A site with a short helix flanked by loops poses a mixed chemical problem. On this glycosyltransferase family 4 protein, small nonpolar residues and a tryptophan lie among acidic side chains, so a binder has to cover hydrophobic surface without stranding charges away from water. The binder here is a 124-residue nanobody.

Target sequence: MRAVLVGRLLKTKGVEEFVQAAGILKGRGCDIHMILVGAPDPGNPTTVTQDQIGAWVAEGLVEWAGERNDIAAVWAGAHIAVLPSYREGLPKSLLEAAACARPLIATDVPGCRALVRDGENGLLVPPRDPVALADAIERLAADGGLRRTYGAAARRDVEARLSQDRIAAVVQRLYAEVLGDPALPPAPDQA

Starting nanobody: QVQLQESGGGLVQAGGSLRLSCAASGRTFSLKIMGWFRQAPGKEREFVAAVFWSVDLTYYADSVKGRFTISRDNAKNTVFLQMNSLKPEDTAVYYCAGKDTTRTSVRDQKIYYWGKGTQVTVSS

Predicted structure:
């Protein structure tokens, strides 16, 4: 079971809450791989540092995959997309994940609410609440039918919005990554 | 099915330097972490340093931070430990270790593949 956060590793992306949720889930005995994809931004005062990532990975709380430019492959290997941001404009990672039919977990903030309909294509949780985040991740991890239902709804919503220029640009770039290959692979059966 | 072979141990005076090497062979494509442990006479084996194979990330025990540097050569499946400013308390058998997962603490010894060890002796 793979729950994945994709983006610049900033405190304002809720990276610390994602790691705290990983600790909570580990303490509950949940077999969930919590994965960070992206890199710190040393020029940004809200950045997570490489030393912080090193300590979290050394404790076995999260996996760090580094920066990836093969985003379709990242989402194909993910079961759950997670973006616990404090604020967003148009959250590109949720849009990419939705186009790959991944269920969405995000924070209840205006930018995330533009893509996540709570109980329909994903789950919304309060920002800065690692317990609620852990609960939402555990809920989707335990229910493969719910993951498939939410993922399908997330993809339908994105496809219905392709007339919007910013959404179309993200989806077209993602599809260009897979045009040399068959249709997007199905979600992994396990983990 | 992973074999680890250390080299570079020996006798050195306090304040000196040594460089340890560890070559991995066998099913090395599964390795996620390689690192070093050490065991002084009469003491428990302890974590020294780790390097992560697919990302540029290292981690050190507090007792060696700033003095030791771990590095890797992925093409040769080899890990190095550069040990500077050596102290008599660094005297130990140094073990190369590797594991196939990032899901446990680097200090959890139960899931490592182990080398046979190389002796490092630091004299006053």
């Amino acid at each position: 079971m793979r729950a994945v956060l994709v983006g610049r590793l900033l405190k304002t992306k809720g990276v610390e809450e994602f790691v705290q949720a990983a600790g909570i889930l580990k303490g509950r005995g949940c077999d969930i791989h919590m994965i960070l994809v992206g890199a710190p931004d040393p020029g940004n005062p809200t950045t997570v540092t490489q030393d912080q990532i090193g300590a979290w990975v050394a404790e076995g709380l999260v996996e760090w995959a580094g920066e990836r430019n093969d985003i379709a492959a990242v989402w194909a290997g993910a079961h759950i997309a997670v973006l616990p941001s404090y604020r967003e404009g148009l959250p590109k990672s949720l849009l990419e994940a939705a186009a790959c039919a991944r269920p969405l977990i995000a924070t209840d903030v205006p930018g995330c609410r533009a893509l996540v309909r709570d109980g329909e294509n994903g789950l919304l949780v309060p920002p800065r609440d690692p317990v609620a985040l852990a609960d939402a991740i555990e809920r989707l991890a335990a229910d493969g039918g719910l993951r498939r239902t939410y993922g399908a709804a997330a993809r339908r919503d994105v496809e219905a919005r392709l007339s919007q220029d910013r959404i179309a640009a993200v989806v077209q770039r993602l599809y260009a990554e897979v045009l040399g290959d068959p249709a997007l692979p199905p979600a992994p059966d396990q983990a | 099915q992973v074999q680890l072979q250390e080299s570079g141990g020996g006798l050195v005076q306090a304040g000196g330097s040594l460089r340890l090497s560890c070559a991995a062979s066998g099913r090395t494509f599964s390795l996620k972490i390689m690192g070093w442990f050490r065991q002084a006479p009469g003491k428990e084996r302890e974590f020294v340093a780790a390097v992560f194979w697919s990302v540029d990330l290292t981690y050190y025990a507090d007792s060696v931070k700033g003095r030791f540097t771990i590095s890797r050569d992925n093409a040769k499946n080899t890990v190095f430990l550069q040990m500077n400013s050596l102290k008599p308390e660094d005297t130990a058998v140094y073990y190369c270790a590797g594991k196939d997962t990032t899901r446990t603490s680097v200090r959890d010894q139960k899931i490592y593949y182990w080398g046979k060890g190389t002796q490092v002796t630091v004299s006053s």

All structures and binding effects are evaluated computationally, and none is measured. Numbering is sequential along each chain rather than by an antibody scheme, and residues belong to the binder unless marked as the target's. Each candidate is compared with the parent sequence, the best design up to that point.

## Candidate 1: T102N

Introducing T102N into CDR3 increases predicted affinity for the target. Threonine and asparagine both only graze target V57, G60 and E63, so the contacts do not explain the gain. N102 enters the parent sequence.

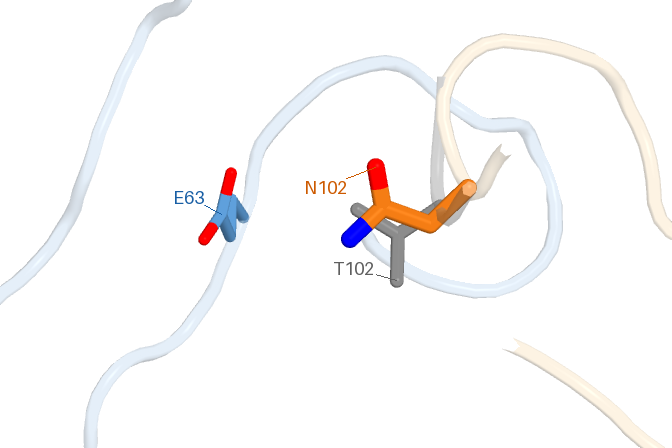
T102N is shown with the old side chain in gray, the new one in orange and target E63 in blue. In every panel, a dashed line is a polar contact in that particular model; only those that persist from model to model count as bonds in the text.

## Candidate 2: V55F/Y59V/R103W

Binding is modelled for V55F/Y59V/R103W, which hurts it severely and yields no reliable pose. In the parent, CDR2 residue V55 rests on target W64, Y59 covers target G54, A55 and A58, and R103 in CDR3 pairs with target D31. Tryptophan cannot supply that salt bridge, though any of the three substitutions could be responsible. None is kept.

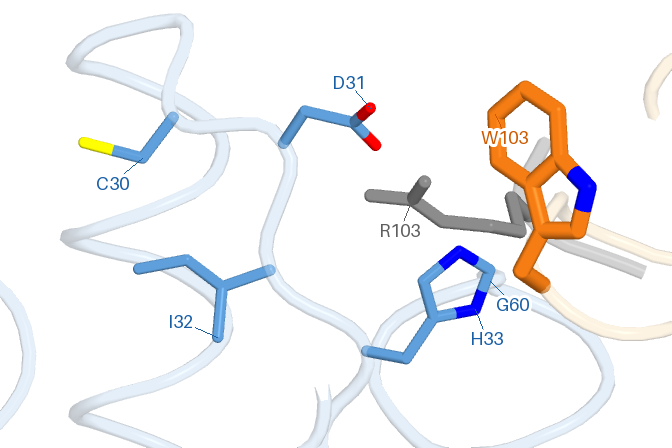
R103W is shown near target D31, I32 and H33.

## Candidate 3: F52Y/D100T

Logged F52Y/D100T. Predicted affinity: much worse. F52 in CDR2 lies against target V57 in the parent, while D100 in CDR3 has no lasting contact. The variant cannot be placed with confidence. D100 might support the loop's shape, but its effect is not isolated. The parent sequence stands.

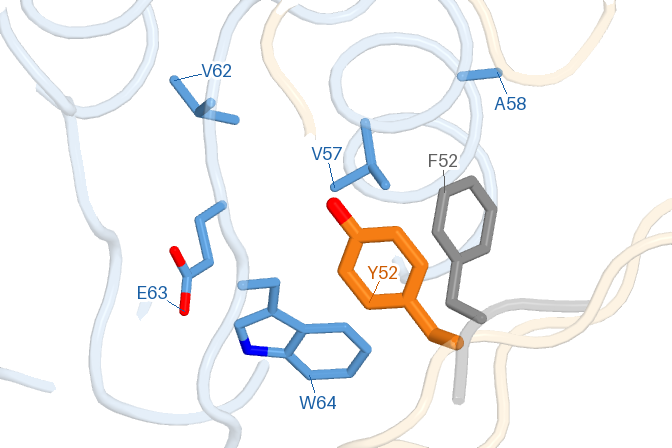
F52Y is shown beside target V57, A58 and W64.

## Candidate 4: W53L/S105P

For W53L/S105P, predicted affinity rises relative to the parent sequence. Position 53 in CDR2 has no persistent target contact with either side chain, and P105 in CDR3 sits against target E59 as serine does. Proline restricts the backbone and may hold CDR3 in a useful shape, although W53L could also contribute. Both are carried forward.

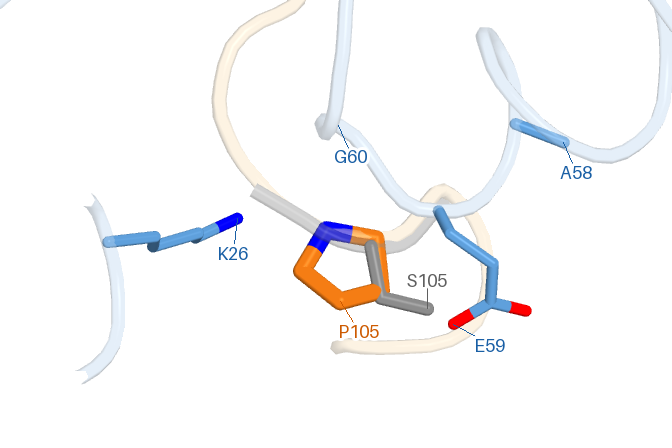
S105P is shown with target K26, A58, E59 and G60.

## Candidate 5: L57F/Y59E/T104L

Introducing L57F/Y59E/T104L sharply decreases predicted affinity, and no dependable complex emerges. The parent's L57, in CDR2, fits against target G54, V57 and W64, while T104 in CDR3 only skims the surface. A larger ring at 57 may crowd the fit, and glutamate at 59 would put charge against target A55 and A58. The set is dropped.

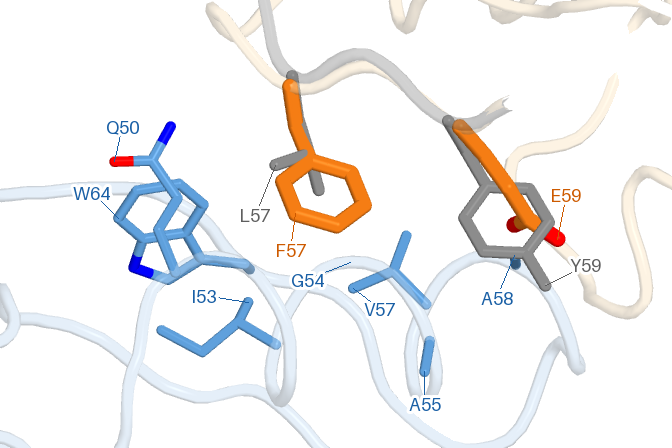
L57F and Y59E are laid onto the parent's pose near target G54, V57, A58 and W64.

## Candidate 6: Y59W/V106I/R107K

Binding is computed for Y59W/V106I/R107K, which hurts it. W59 covers the same helical residues as tyrosine, and I106 in CDR3 retains the packing and backbone hydrogen bond with target A58. K107 loses arginine's salt bridge to target E59, while N102 gains contact with target E63. The lost bridge or the added bulk may account for the decline. The parent is retained.

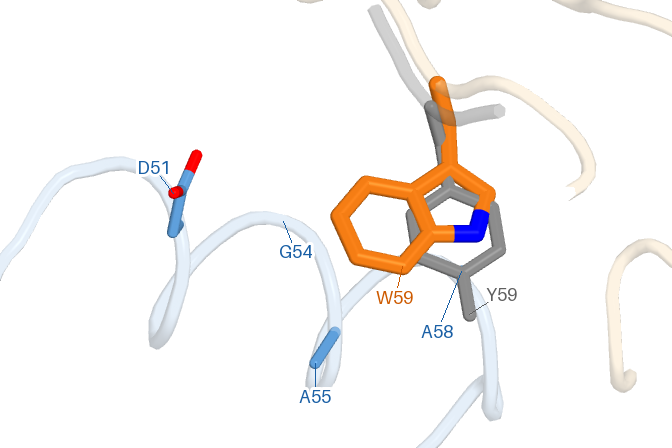
Y59W is shown against target D51, G54, A55 and A58.

## Candidate 7: N102T/T104G

Logged N102T/T104G. Predicted affinity: far lower. Both positions make only glancing contacts before and after, but R103 loses its backbone hydrogen bond to target K26 and R107 its salt bridge to target E59. Glycine's flexibility may unsettle the loop and displace these neighbors, though the pair is tested only together. Neither substitution advances.

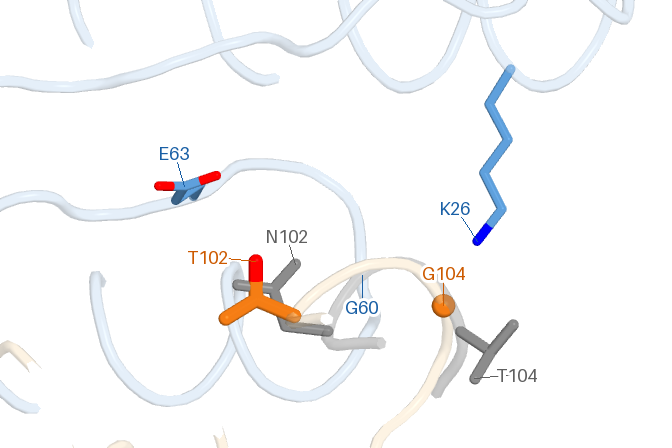
T104G and N102T are shown near target K26, G60 and E63.

## Candidate 8: I33V/F52Y/N102T

For I33V/F52Y/N102T, computed affinity rises. Y52 stays against target V57 and adds a hydrogen bond to its backbone, which phenylalanine's ring cannot offer, while giving up packing on target A58. Position 33 in CDR1 still has no steady contact, and 102 remains peripheral. Framework K65 gains a salt bridge to target D51 as R107 loses its own to target E59.

The new polar contacts plausibly help, but no single substitution can take the credit. F52Y and N102T are evidently tolerated here, which turns suspicion toward their earlier partners, D100T and T104G. All three substitutions join the parent sequence.

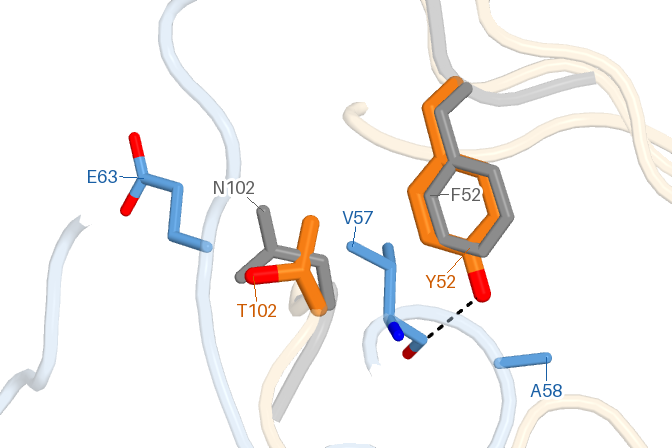
F52Y and N102T are shown with target V57, A58 and E63.

## Candidate 9: Y59V/R103V/T104L

Introducing Y59V/R103V/T104L greatly decreases predicted affinity and leaves the binding mode unresolved. Valines replace both the ring lying on the target helix and the arginine reaching target D31 and H33, probably weakening two parts of the interface at once. The effect of leucine at the marginal position 104 is unknown. The parent stays.

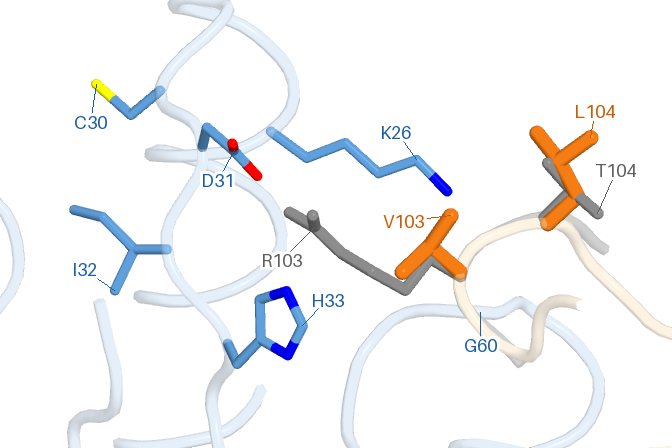
R103V and T104L are laid onto the parent's pose near target K26, D31 and H33.

## Candidate 10: Y59F

Binding is modelled for Y59F, which hurts it. Without the hydroxyl, the ring keeps target A58 but loses target G54 and A55. The surrounding contacts shift: Y52 trades its hydrogen bond to the target V57 backbone for one to the target W64 backbone, S54 also bonds there, and L57 reaches target Q50. V55 leaves target A65, and the K65 bridge breaks. The hydroxyl shows no hydrogen bond of its own to the target, yet appears to help seat CDR2. Tyrosine is kept.

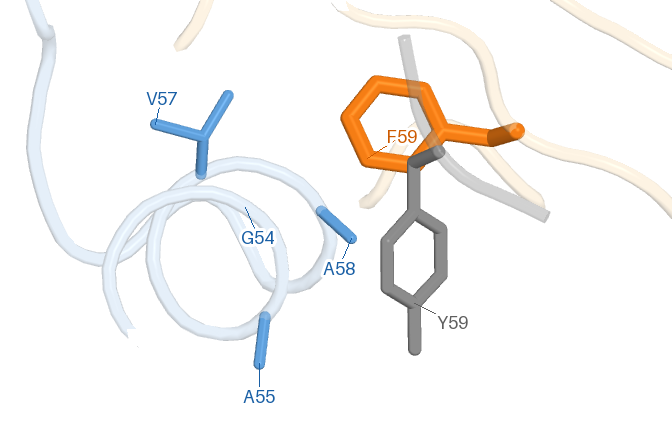
Y59F is shown against target G54, A55, V57 and A58.

## Candidate 11: Y52A/L57F

Logged Y52A/L57F. Expected affinity: much worse. A52 loses the hydrogen bond and scarcely reaches target V57. F57 leaves target V57 and W64 and lies on target D51 and G54. New contacts from S54 and T102 accompany the loss of the K65 bridge and of V55 packing on target A65. Poorer coverage of the hydrophobic patch is a likely cause, and the pair is discarded.

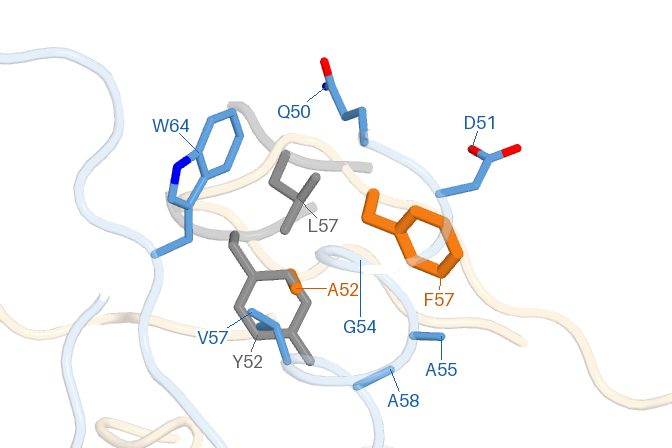
L57F and Y52A are shown with target D51, G54, V57 and W64.

## Candidate 12: V55A/L57M

For V55A/L57M, predicted affinity falls steeply. Valine covers target W64 and A65, whereas alanine merely brushes the tryptophan. Methionine keeps target V57 and W64 but loses target G54, and the K65 bridge disappears. Both replacements are nonpolar, suggesting that size and branching matter as well as hydrophobicity. The parent is unchanged.

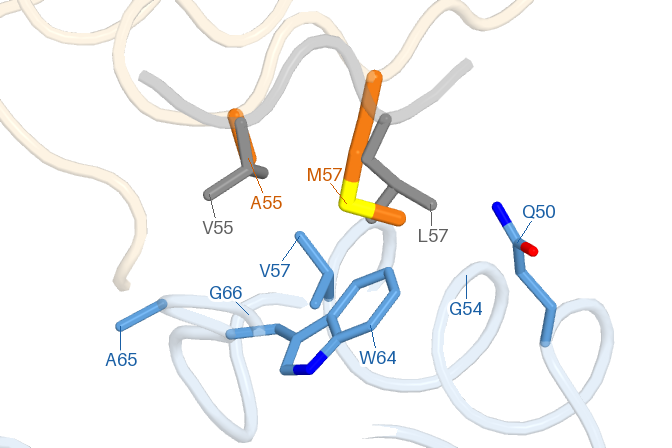
L57M and V55A are shown with target G54, V57, W64 and A65.

## Candidate 13: P105H

Introducing P105H strongly decreases predicted affinity. Proline rests against target E59, while the histidine variant has no trustworthy pose. Since serine also supports a modelled complex, the ring's bulk may matter along with the loss of backbone restraint. Proline remains.

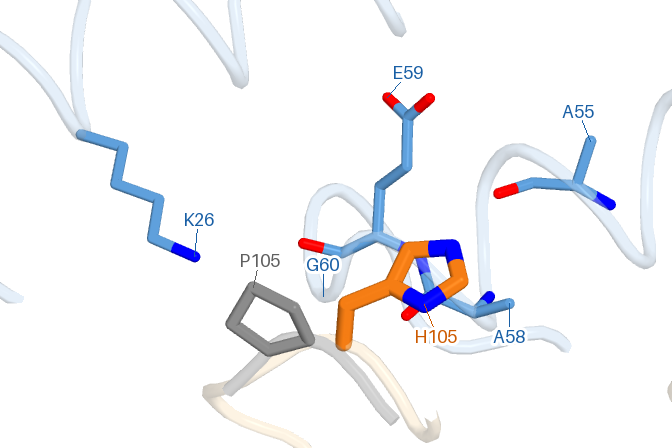
P105H is laid onto the parent's pose near target K26, A58 and E59.

## Candidate 14: Y59L/P105Y

Binding is computed for Y59L/P105Y, which hurts it badly, leaving no well-defined complex. Leucine removes the flat ring from the target helix, and tyrosine puts a large one beside target E59. The result fits a size limit at 105, although Y59L confounds that reading. Neither is adopted.

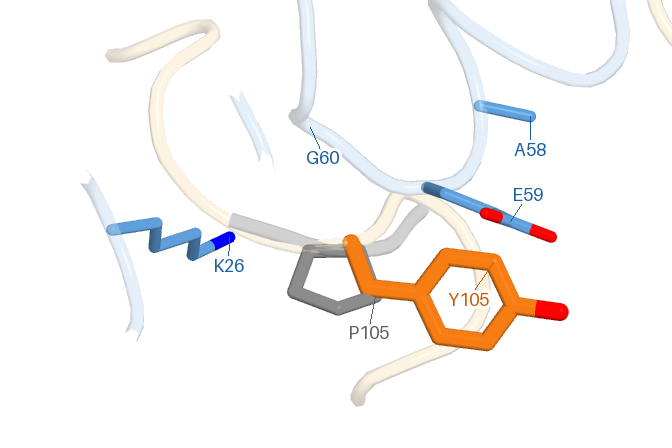
P105Y is laid onto the parent's pose beside target K26, A58, E59 and G60.

## Candidate 15: Y52E/R103N/P105G

Logged Y52E/R103N/P105G. Predicted affinity: far worse. The variant gives up the ring on target V57, the charge facing target D31 and the rigid residue on target E59. With no credible pose, these losses cannot be weighed separately. The parent sequence holds.

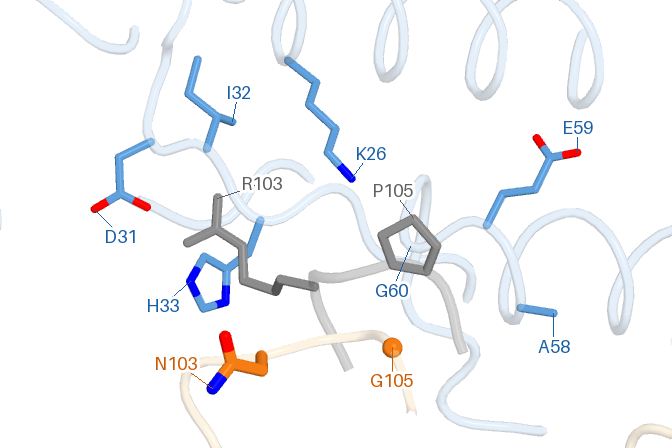
R103N and P105G are laid onto the parent's pose near target D31, H33 and E59.

## Candidate 16: R103L/T104R

For R103L/T104R, modelled affinity falls sharply. L103 still lies against target H33 but loses the salt bridge to target D31 and the hydrogen bonds to target H33 and K26. R104 only skirts target A58 and G60, so moving the charge one position along does not appear to replace it. L57 gains target Q50, but the Y52 hydrogen bond, the K65 bridge and Y59's contact with target G54 all go. The pair is set aside.

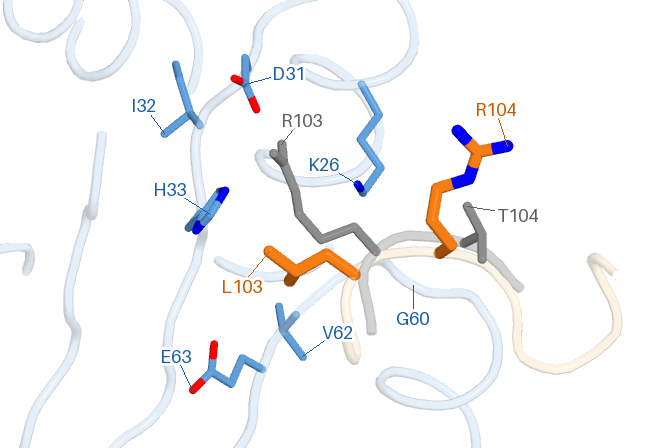
R103L and T104R are shown with target K26, D31, H33 and G60.

## Candidate 17: Y59M/T102N/R103S

Introducing Y59M/T102N/R103S greatly decreases expected affinity, and the binder's placement becomes uncertain. Because asparagine at 102 is favorable in candidate 1, the likelier causes are losing the Y59 ring on the target helix and the R103 charge at target D31. Nothing is carried forward.

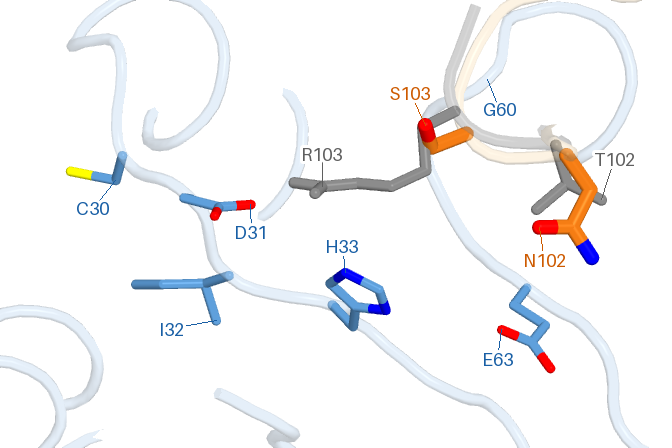
R103S and T102N are laid onto the parent's pose near target D31, H33 and E63.

## Candidate 18: R103T

Binding is modelled for R103T, which hurts it. Threonine preserves the backbone hydrogen bond to target K26 and the packing on target H33. It loses the salt bridge to target D31 and the hydrogen bond to target H33, and the K65 bridge also breaks. This single substitution suggests that arginine's reach and charge add strength, although the pose survives without them. Arginine is retained.

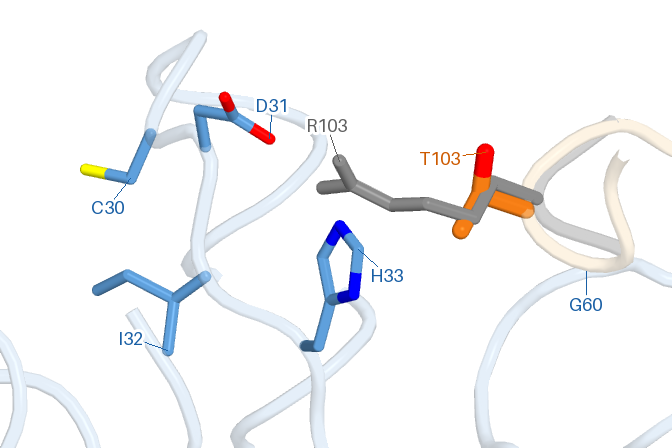
R103T is shown near target D31, I32 and H33.

## The resulting design

The best design is candidate 8, which differs from the start by I33V/F52Y/W53L/S105P. It is predicted to bind far better than the starting nanobody, with a confidently modelled interface.

Final sequence: QVQLQESGGGLVQAGGSLRLSCAASGRTFSLKVMGWFRQAPGKEREFVAAVYLSVDLTYYADSVKGRFTISRDNAKNTVFLQMNSLKPEDTAVYYCAGKDTTRTPVRDQKIYYWGKGTQVTVSS

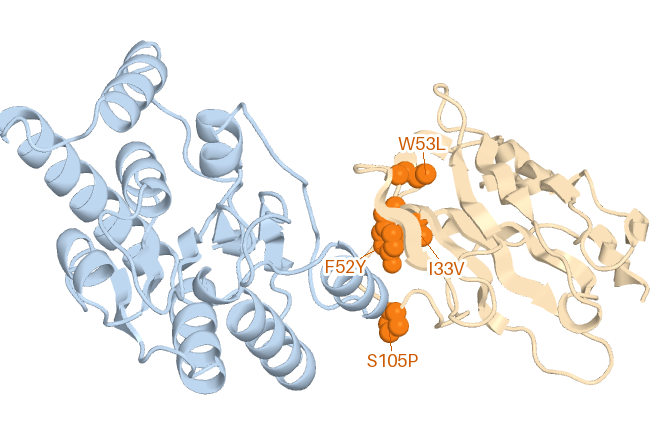
The whole complex is shown with the target in pale blue, the binder in pale orange and the side chains changed by I33V/F52Y/W53L/S105P as orange spheres.

## What this target wants

The predictions favor a closely fitted CDR2 over the target helix and the neighboring target W64. That means branched nonpolar side chains at V55 and L57, a tyrosine at 52 that can hydrogen bond to the target V57 backbone, and tyrosine at 59, where even phenylalanine falls short. Framework K65 adds a salt bridge to target D51 that is readily lost after changes elsewhere.

In CDR3, they favor arginine at 103 for target D31 and H33, compact proline at 105 against target E59, and V106 with its backbone bonded to target A58. Position 102 accepts threonine or asparagine, and the best design does without the R107 salt bridge.

The clearest changes to avoid are histidine at 105, removing the hydroxyl at 59 and shortening 103 to threonine. Combined substitutions also argue, less directly, against alanine at 52 or 55, phenylalanine at 57, negative charge at 52 or 59, and glycine at 104.